The starting design was a nanobody directed against a response regulator from Chitiniphilus, possibly a single domain of that protein. Every structure and binding outcome described here came from computation, and none from measurement.

Target sequence: MKRKVLIVEDNPDMLDCIAEELRYLGHDALLANGVPDALAHLANEPDIDLLLADLQLRAELNGEALARHALTMQPRLQVVIMSGFDASYLSEDGRQRFTLLRKPYSLEELNRVLSPAVPTP

Starting nanobody sequence: EVQLVESGGGLVQPGGSLRLSCAASGYTFSRLSFGWYRQAPGKGREFVAAIFSGGDIYYADSVKGRFTISRDNSKNTVYLQMNSLRAEDTAVYYCAAFDEDNLGLGYWGQGTQVTVSS

This is the structural model for those sequences.
């Protein structure tokens, strides 16, 4: 049930907020405020379970490109893309492979996308 | 399949410069995204720089302003120009490439040693 989650969000207040929500839900949080931070964590931290990345980082829609790079480094990652935009802003492949968490979201919605596919005991 | 061969490492004095090269073969080079990573003895792997296929460039804070990543599609080569080198830059430097159209596929070179010592 406990997961190691890499959060990628360029707004520092939002990043802290999401981290606290993850910890409240019983998860470990690795914090990244942009693409370089995220790549550093991916290179250094083994066994990250889930990438929770904002689609828009520093006013660019580069969260999907980050996710693709992350999967080459840690192929077993589960990817959740956070976005205020609808799924049409993802590539066709991204819409099929990545889970979209629409902003604003509730804590229950966050908990649902963080849950593993295998039921907890 | 992509094969990556790094070169250009060596021994250099503090404040010196080196240019690392990463020759890529086997695929359409312009479609790939590339990164440079480094690992010092007894430490974890550290991100250095990346150039994505769309042209976006990212640097670790520790190297920003000193290192420059670039690519030359005509030579199928990625470069890392390293200026103002410091002792803490001593590491094995690895080139990595990934195909944005094939999720989960990544390619790594064998690494090249960079040693910054007086």
């Amino acid at each position: 049930m406990k997961r190691k989650v890499l959060i990628v969000e360029d707004n520092p207040d939002m990043l802290d907020c999401i981290a606290e929500e993850l910890r409240y839900l019983g998860h470990d949080a690795l914090l990244a405020n942009g693409v370089p931070d995220a790549l550093a964590h991916l290179a250094n931290e083994p066994d990250i379970d889930l990438l929770l990345a904002d689609l828009q980082l520093r006013a660019e829609l580069n969260g999907e490109a980050l996710a693709r790079h992350a999967l080459t480094m840690q192929p077993r990652l589960q990817v959740v893309i956070m976005s205020g935009f609808d799924a049409s802003y993802l590539s066709e492949d991204g819409r099929q492979r990545f889970t979209l968490l629409r902003k604003p979201y509730s804590l229950e919605e966050l908990n649902r996308v963080l849950s593993p596919a295998v039921p907890t005991p | 399949e992509v094969q990556l061969v790094e070169s250009g490492g060596g021994l250099v004095q503090p404040g010196g410069s080196l240019r690392l090269s990463c020759a890529a073969s086997g695929y359409t080079f312009s479609r790939l995204s590339f990164g440079w990573y480094r690992q010092a003895p007894g430490k974890g792997r550290e991100f250095v720089a990346a150039i994505f296929s769309g042209g976006d460039i990212y640097y670790a804070d520790s190297v920003k302003g000193r290192f420059t990543i670039s690519r030359d599609n005509s030579k199928n080569t990625v470069y890392l120009q390293m200026n103002s080198l410091r002792a803490e830059d001593t590491a094995v430097y690895y080139c990595a490439a990934f195909d944005e159209d094939n999720l989960g596929l990544g390619y790594w070179g064998q690494g090249t040693q960079v040693t910054v010592s007086s």

Residues are numbered sequentially along each chain, not by an antibody scheme. The nanobody lay across a mostly helical surface. In its framework, F47 covered target P36, L39 and A40, R45 leaned against A43, and Y37 met A43 and M73 while hydrogen bonding to H69. In CDR2, F52 rested against target A65 and H69, Y58 lay over V35 and P36 with a hydrogen bond to N62, and D56 sat near the like-charged E60. In CDR3, F98 met target H69 and T72, and L103 reached R68, L71 and R97. Each candidate was compared with the baseline, the best design up to that point.

The first candidate examined G106A, and predicted binding was enhanced by it. This CDR3 position only grazed target T72, as either glycine or alanine, so the contacts did not explain the gain. The added methyl group may have steadied the loop. G106A entered the baseline.

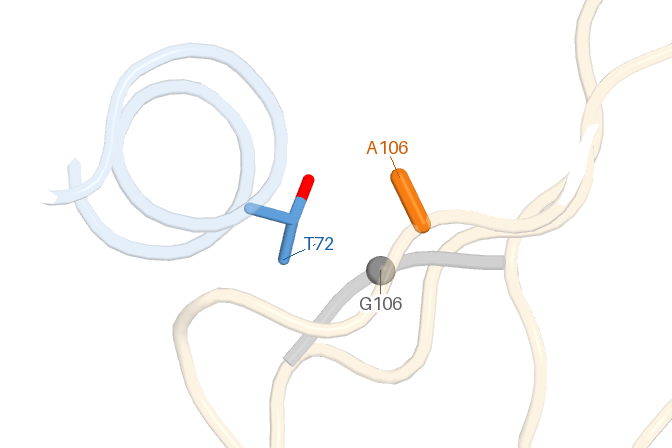
G106A beside target T72, with the old side chain in gray, the new one in orange and target residues in blue. Only one of the repeated predictions is pictured each time, with dashes for its possible hydrogen bonds; a bond that most other predictions lack is treated as absent in the text.

With G104L, the binder was predicted to bind much less avidly. The CDR3 glycine had brushed target L71 and T72, whereas the leucine variant could not be placed with confidence. Glycine takes little room and allows backbone angles that other residues resist, and either property could have mattered. G104 stayed.

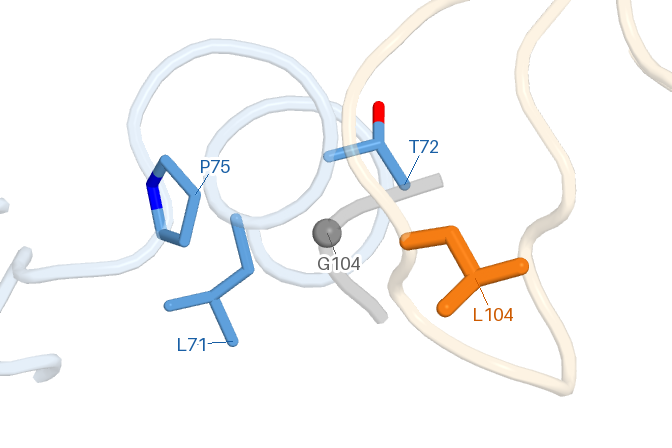
G104L with target L71, T72 and P75.

For F98Q, the computed outcome against the baseline was strongly negative. The CDR3 phenylalanine had lain against target H69, T72 and M73, and with glutamine no reliable binding mode emerged. A flexible polar amide was probably a poor replacement for a flat, nonpolar ring.

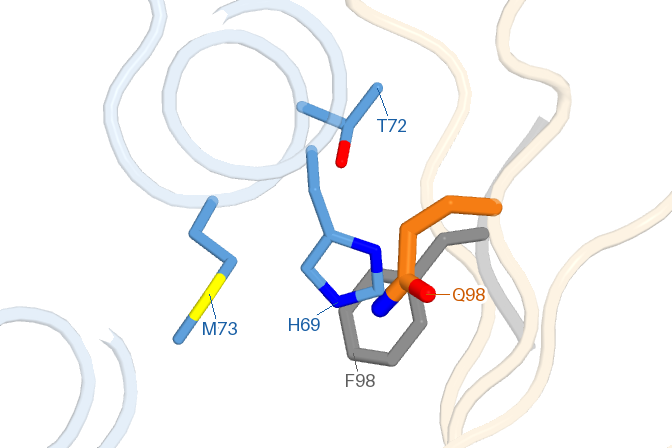
F98Q with target H69, T72 and M73.

With F98T, the modelled hold on the target loosened greatly. Threonine still met target H69 and T72 and even hydrogen bonded to H69, but it did not reach M73. The new bond apparently could not repay the loss of the ring's broad surface, and F98 was retained.

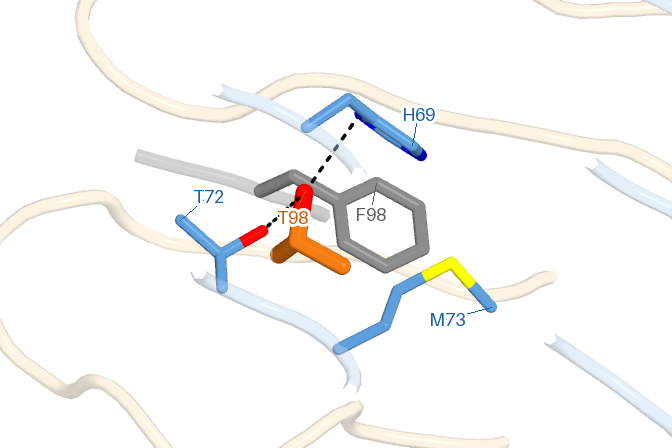
F98T with target H69, T72 and M73.

The predicted interaction suffered badly in the F52L variant. In the baseline, this CDR2 ring nestled among target L39, A65 and H69; with leucine, the placement of the nanobody became uncertain. Since leucine is also hydrophobic, the site seemed to need the size or flatness of phenylalanine as well.

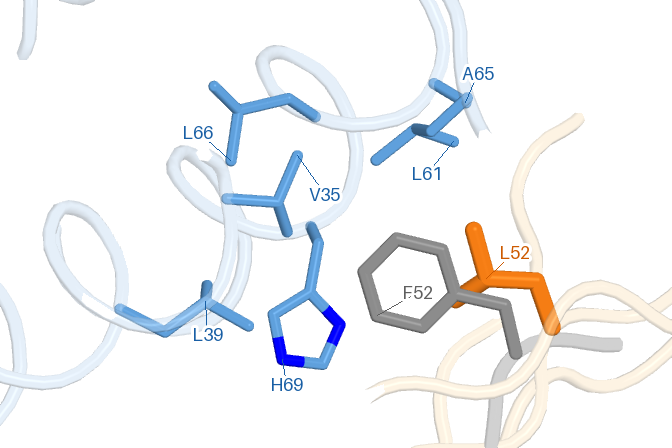
F52L amid target V35, L39, L61, A65, L66 and H69.

Binding was next computed for G104P, and the result was a large loss relative to the baseline. The glycine's light contact with target L71 and T72 gave way to a complex with no dependable arrangement. Proline restricts the backbone and removes its amide hydrogen, so it may have disrupted a loop shape that glycine allowed.

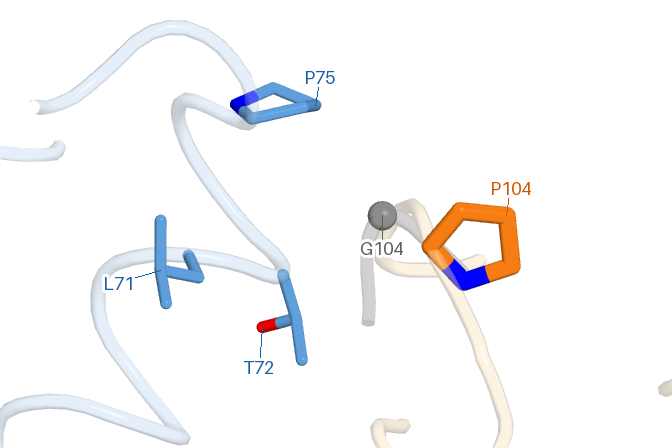
G104P laid onto the earlier design's pose, near target L71, T72 and P75.

When F52N was examined, predicted binding was sharply diminished. No trustworthy pose remained to replace the ring's contacts with target L39, A65 and H69. Asparagine is smaller and polar, and like leucine it probably left this largely nonpolar site underfilled.

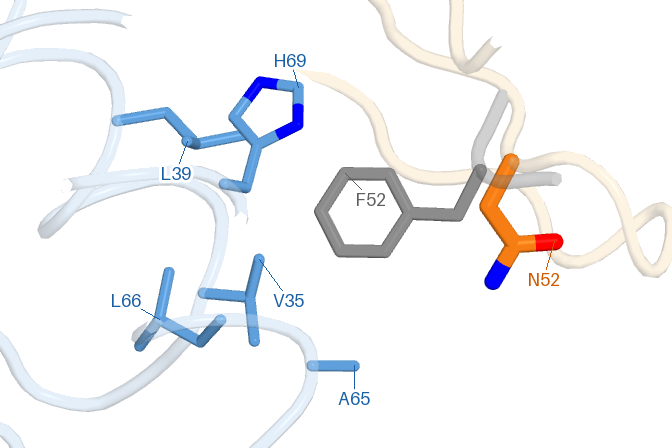
F52N laid onto the earlier design's pose, among target V35, L39, A65, L66 and H69.

With E100R, the binder was expected to bind far less avidly. The CDR3 glutamate had rested against target R68 and H69 and hydrogen bonded to H69, while the arginine variant found no well-defined position. Reversing the charge beside R68 plausibly introduced repulsion, and arginine could not accept a hydrogen bond as glutamate can. E100 stayed.

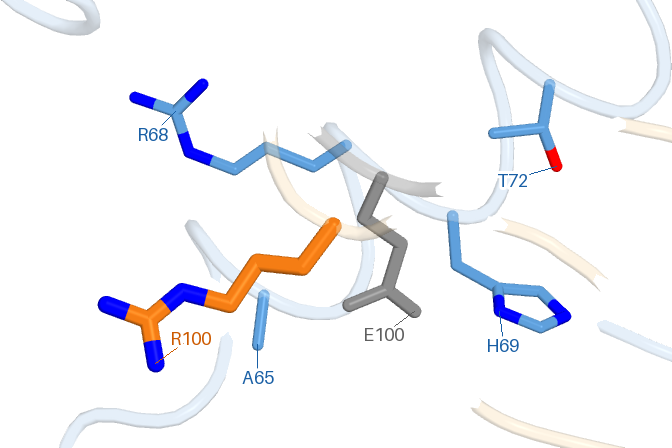
E100R laid onto the earlier design's pose, near target A65, R68, H69 and T72.

For F98L, the computed outcome was negative, though less severely than for glutamine or threonine. Leucine kept the contacts with target H69 and T72 but lost M73. The series suggested that nonpolar bulk did part of the job, and that the full ring was needed to span the patch.

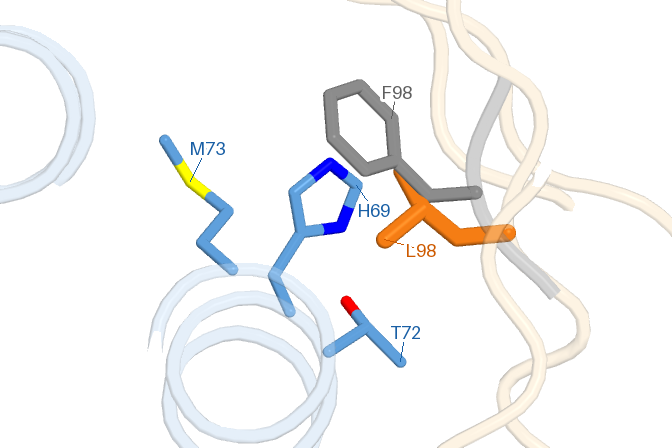
F98L with target H69, T72 and M73.

With G104R, the predicted hold on the target loosened markedly. Where glycine had skimmed target L71 and T72, arginine lay against P75 and hydrogen bonded to its backbone. These new contacts did not rescue the candidate, which again suggested that the loop's fit depended on having no side chain here.

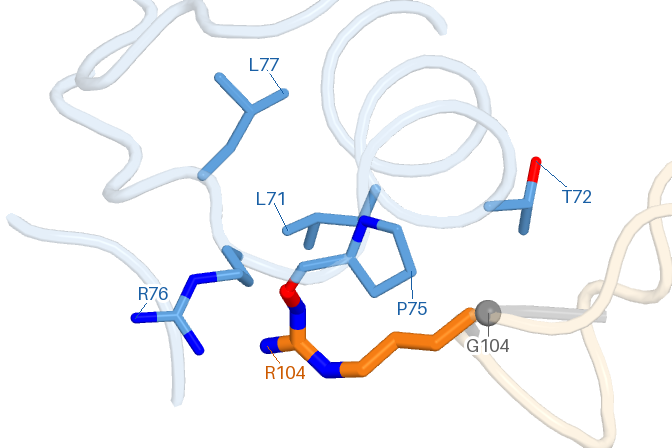
G104R with target L71, T72, P75, R76 and L77.

The next candidate combined G54S, D56E and L103P, and its modelled interaction with the target benefited greatly. In CDR2, position 54 made no lasting contact before or after. D56 had no consistent partner in this baseline, while E56 approached the like-charged target E60. In CDR3, L103 had leaned on target R68 and R97, whereas P103 settled against L71. The binder's Y37 also lost its contact with M73.

Proline may have fixed CDR3 in a useful shape while offering a nonpolar ring to L71, but no substitution was tested alone, so none could take the credit. All three entered the baseline.

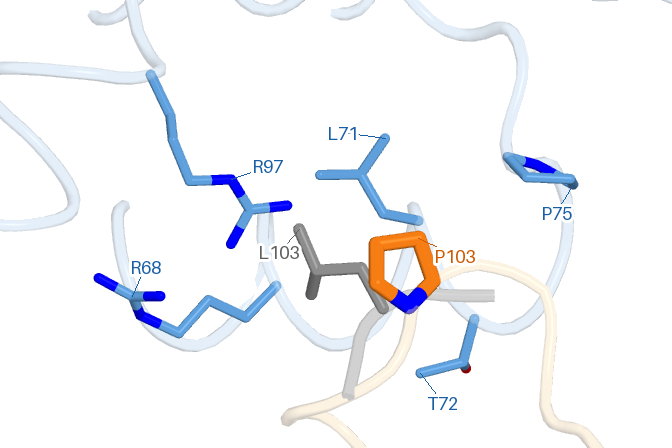
L103P with target R68, L71, T72, P75 and R97.

Binding was computed for G104L on this new baseline, and the result was a heavy loss. G104 now formed a main-chain hydrogen bond with the backbone of target L71, and the leucine variant again lacked a credible pose. Such a bond requires close approach, which a side chain could hinder by crowding or by reshaping the loop.

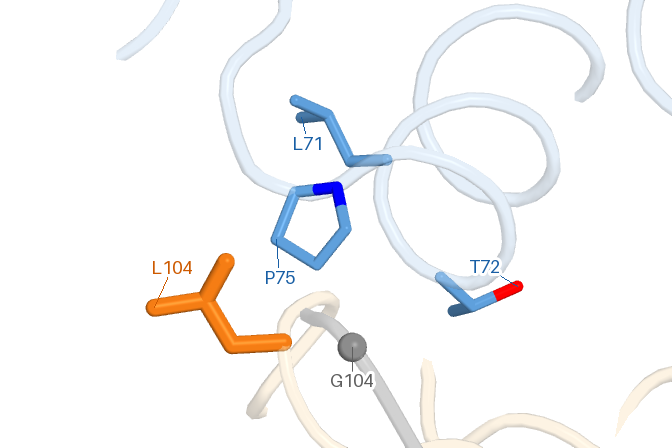
G104L with target L71, T72 and P75.

F52Q was examined next, and predicted binding was greatly diminished by it. The ring had still been touching target L39, A65 and H69, and with glutamine the docking was unresolved. Glutamine reaches further than asparagine but fared poorly too, consistent with a need for a broad aromatic face. F52 stayed.

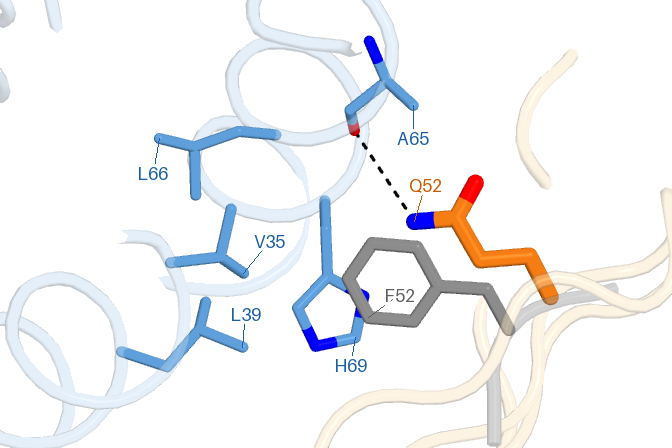
F52Q among target V35, L39, A65, L66 and H69.

With S33Y, Y59M and P103F together, the binder was predicted to bind much less avidly. In the baseline, S33 in CDR1 had grazed target H69, Y59 in CDR2 had grazed P36, and P103 had rested on L71. The candidate gave no reliable complex. Either new aromatic ring could have crowded the interface, but the loss could not be assigned to any one substitution, and all were discarded.

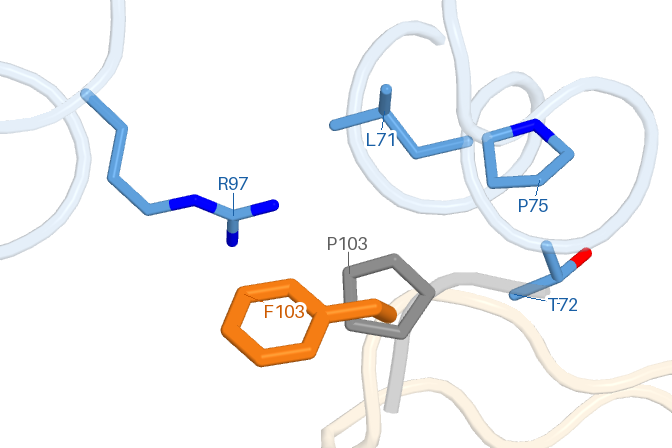
P103F laid onto the earlier design's pose, near target L71, T72, P75 and R97.

For N102E, the computed outcome against the baseline was positive. This CDR3 residue had only marginal contact with target T72 in either form, and the differences appeared elsewhere. The binder's F52 traded target A65 for L61, E56 came to rest against E60, and Y58 gained A59 while losing its hydrogen bond to N62. The binder's K64 also ceased to sit near the like-charged target R58.

The gain may have reflected a better seating of CDR2 against the target loop spanning A59 to L61, although the contacts did not reveal how the glutamate would cause that. N102E was carried forward.

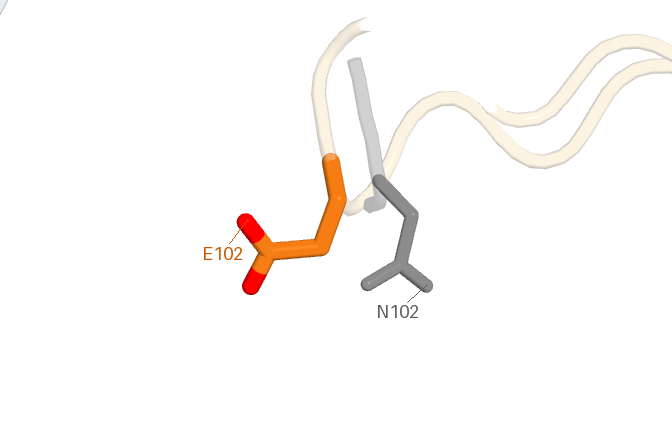
N102E, with no target residue close enough to be drawn.

With P103V, the modelled hold on the target loosened substantially. Proline had lain against target L71 and P75, while valine kept no persistent contact. CDR2 also reverted: F52, E56 and Y58 lost target L61, E60 and A59 respectively, F52 returned to A65, and Y58 regained its bond to N62. Valine is similar in size and also nonpolar, so proline's ring shape and backbone constraint were probably what counted. P103 stayed.

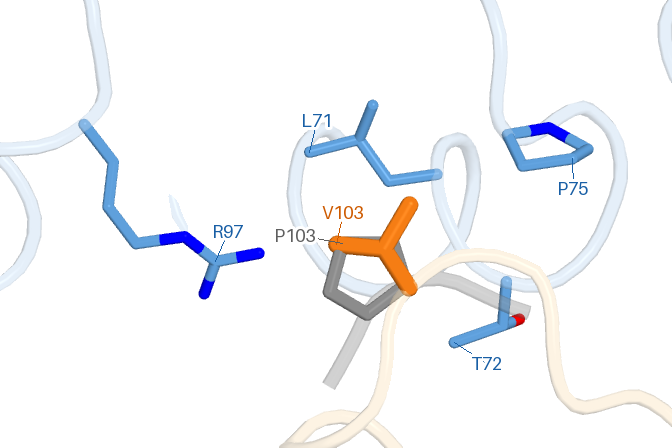
P103V with target L71, T72, P75 and R97.

The best design overall carried G54S, D56E, N102E, L103P and G106A. It was predicted to bind far better than the starting nanobody, and its interface was modelled with confidence.

Final nanobody sequence: EVQLVESGGGLVQPGGSLRLSCAASGYTFSRLSFGWYRQAPGKGREFVAAIFSSGEIYYADSVKGRFTISRDNSKNTVYLQMNSLRAEDTAVYYCAAFDEDEPGLAYWGQGTQVTVSS

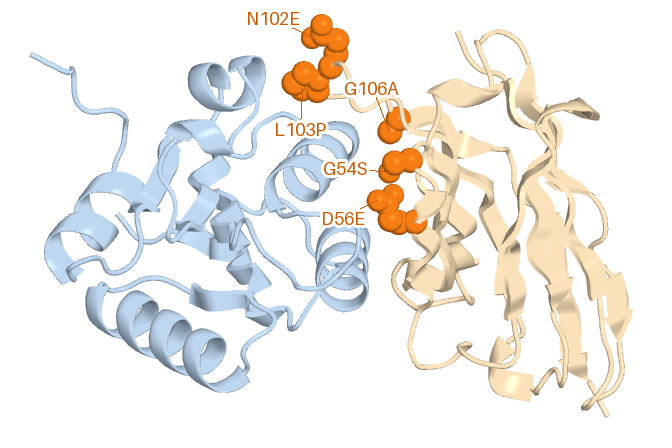
The final complex, with the target in pale blue, the binder in pale orange and side chains that differ from the start as orange spheres.

The predictions favored a binder that covered this target's helical face with aromatic rings. Phenylalanine was preferred at binder position 52, against target L39, L61 and H69, and at 98, across H69, T72 and M73. The binder's Y37, F47 and Y58 were never varied, but they completed the cover: Y37 over target A43 and M73, F47 over P36, L39 and A40, and Y58 over V35, P36, A59 and L61, with a hydrogen bond to the L61 backbone.

In CDR3, the predictions favored glutamate at 100 beside target R68 and H69, proline at 103 against L71 and P75, and glycine at 104 bonded to the L71 backbone. Alanine at 106, which lay against T72 in the final complex, and glutamate at 102 also helped, while S54 and E56 had support only as part of a group. The changes to avoid were smaller or polar replacements for F52 and F98, arginine at 100, valine at 103 and, judging from all those tried, any replacement of G104. New side-chain hydrogen bonds did not compensate for a poorer fit at either 98 or 104.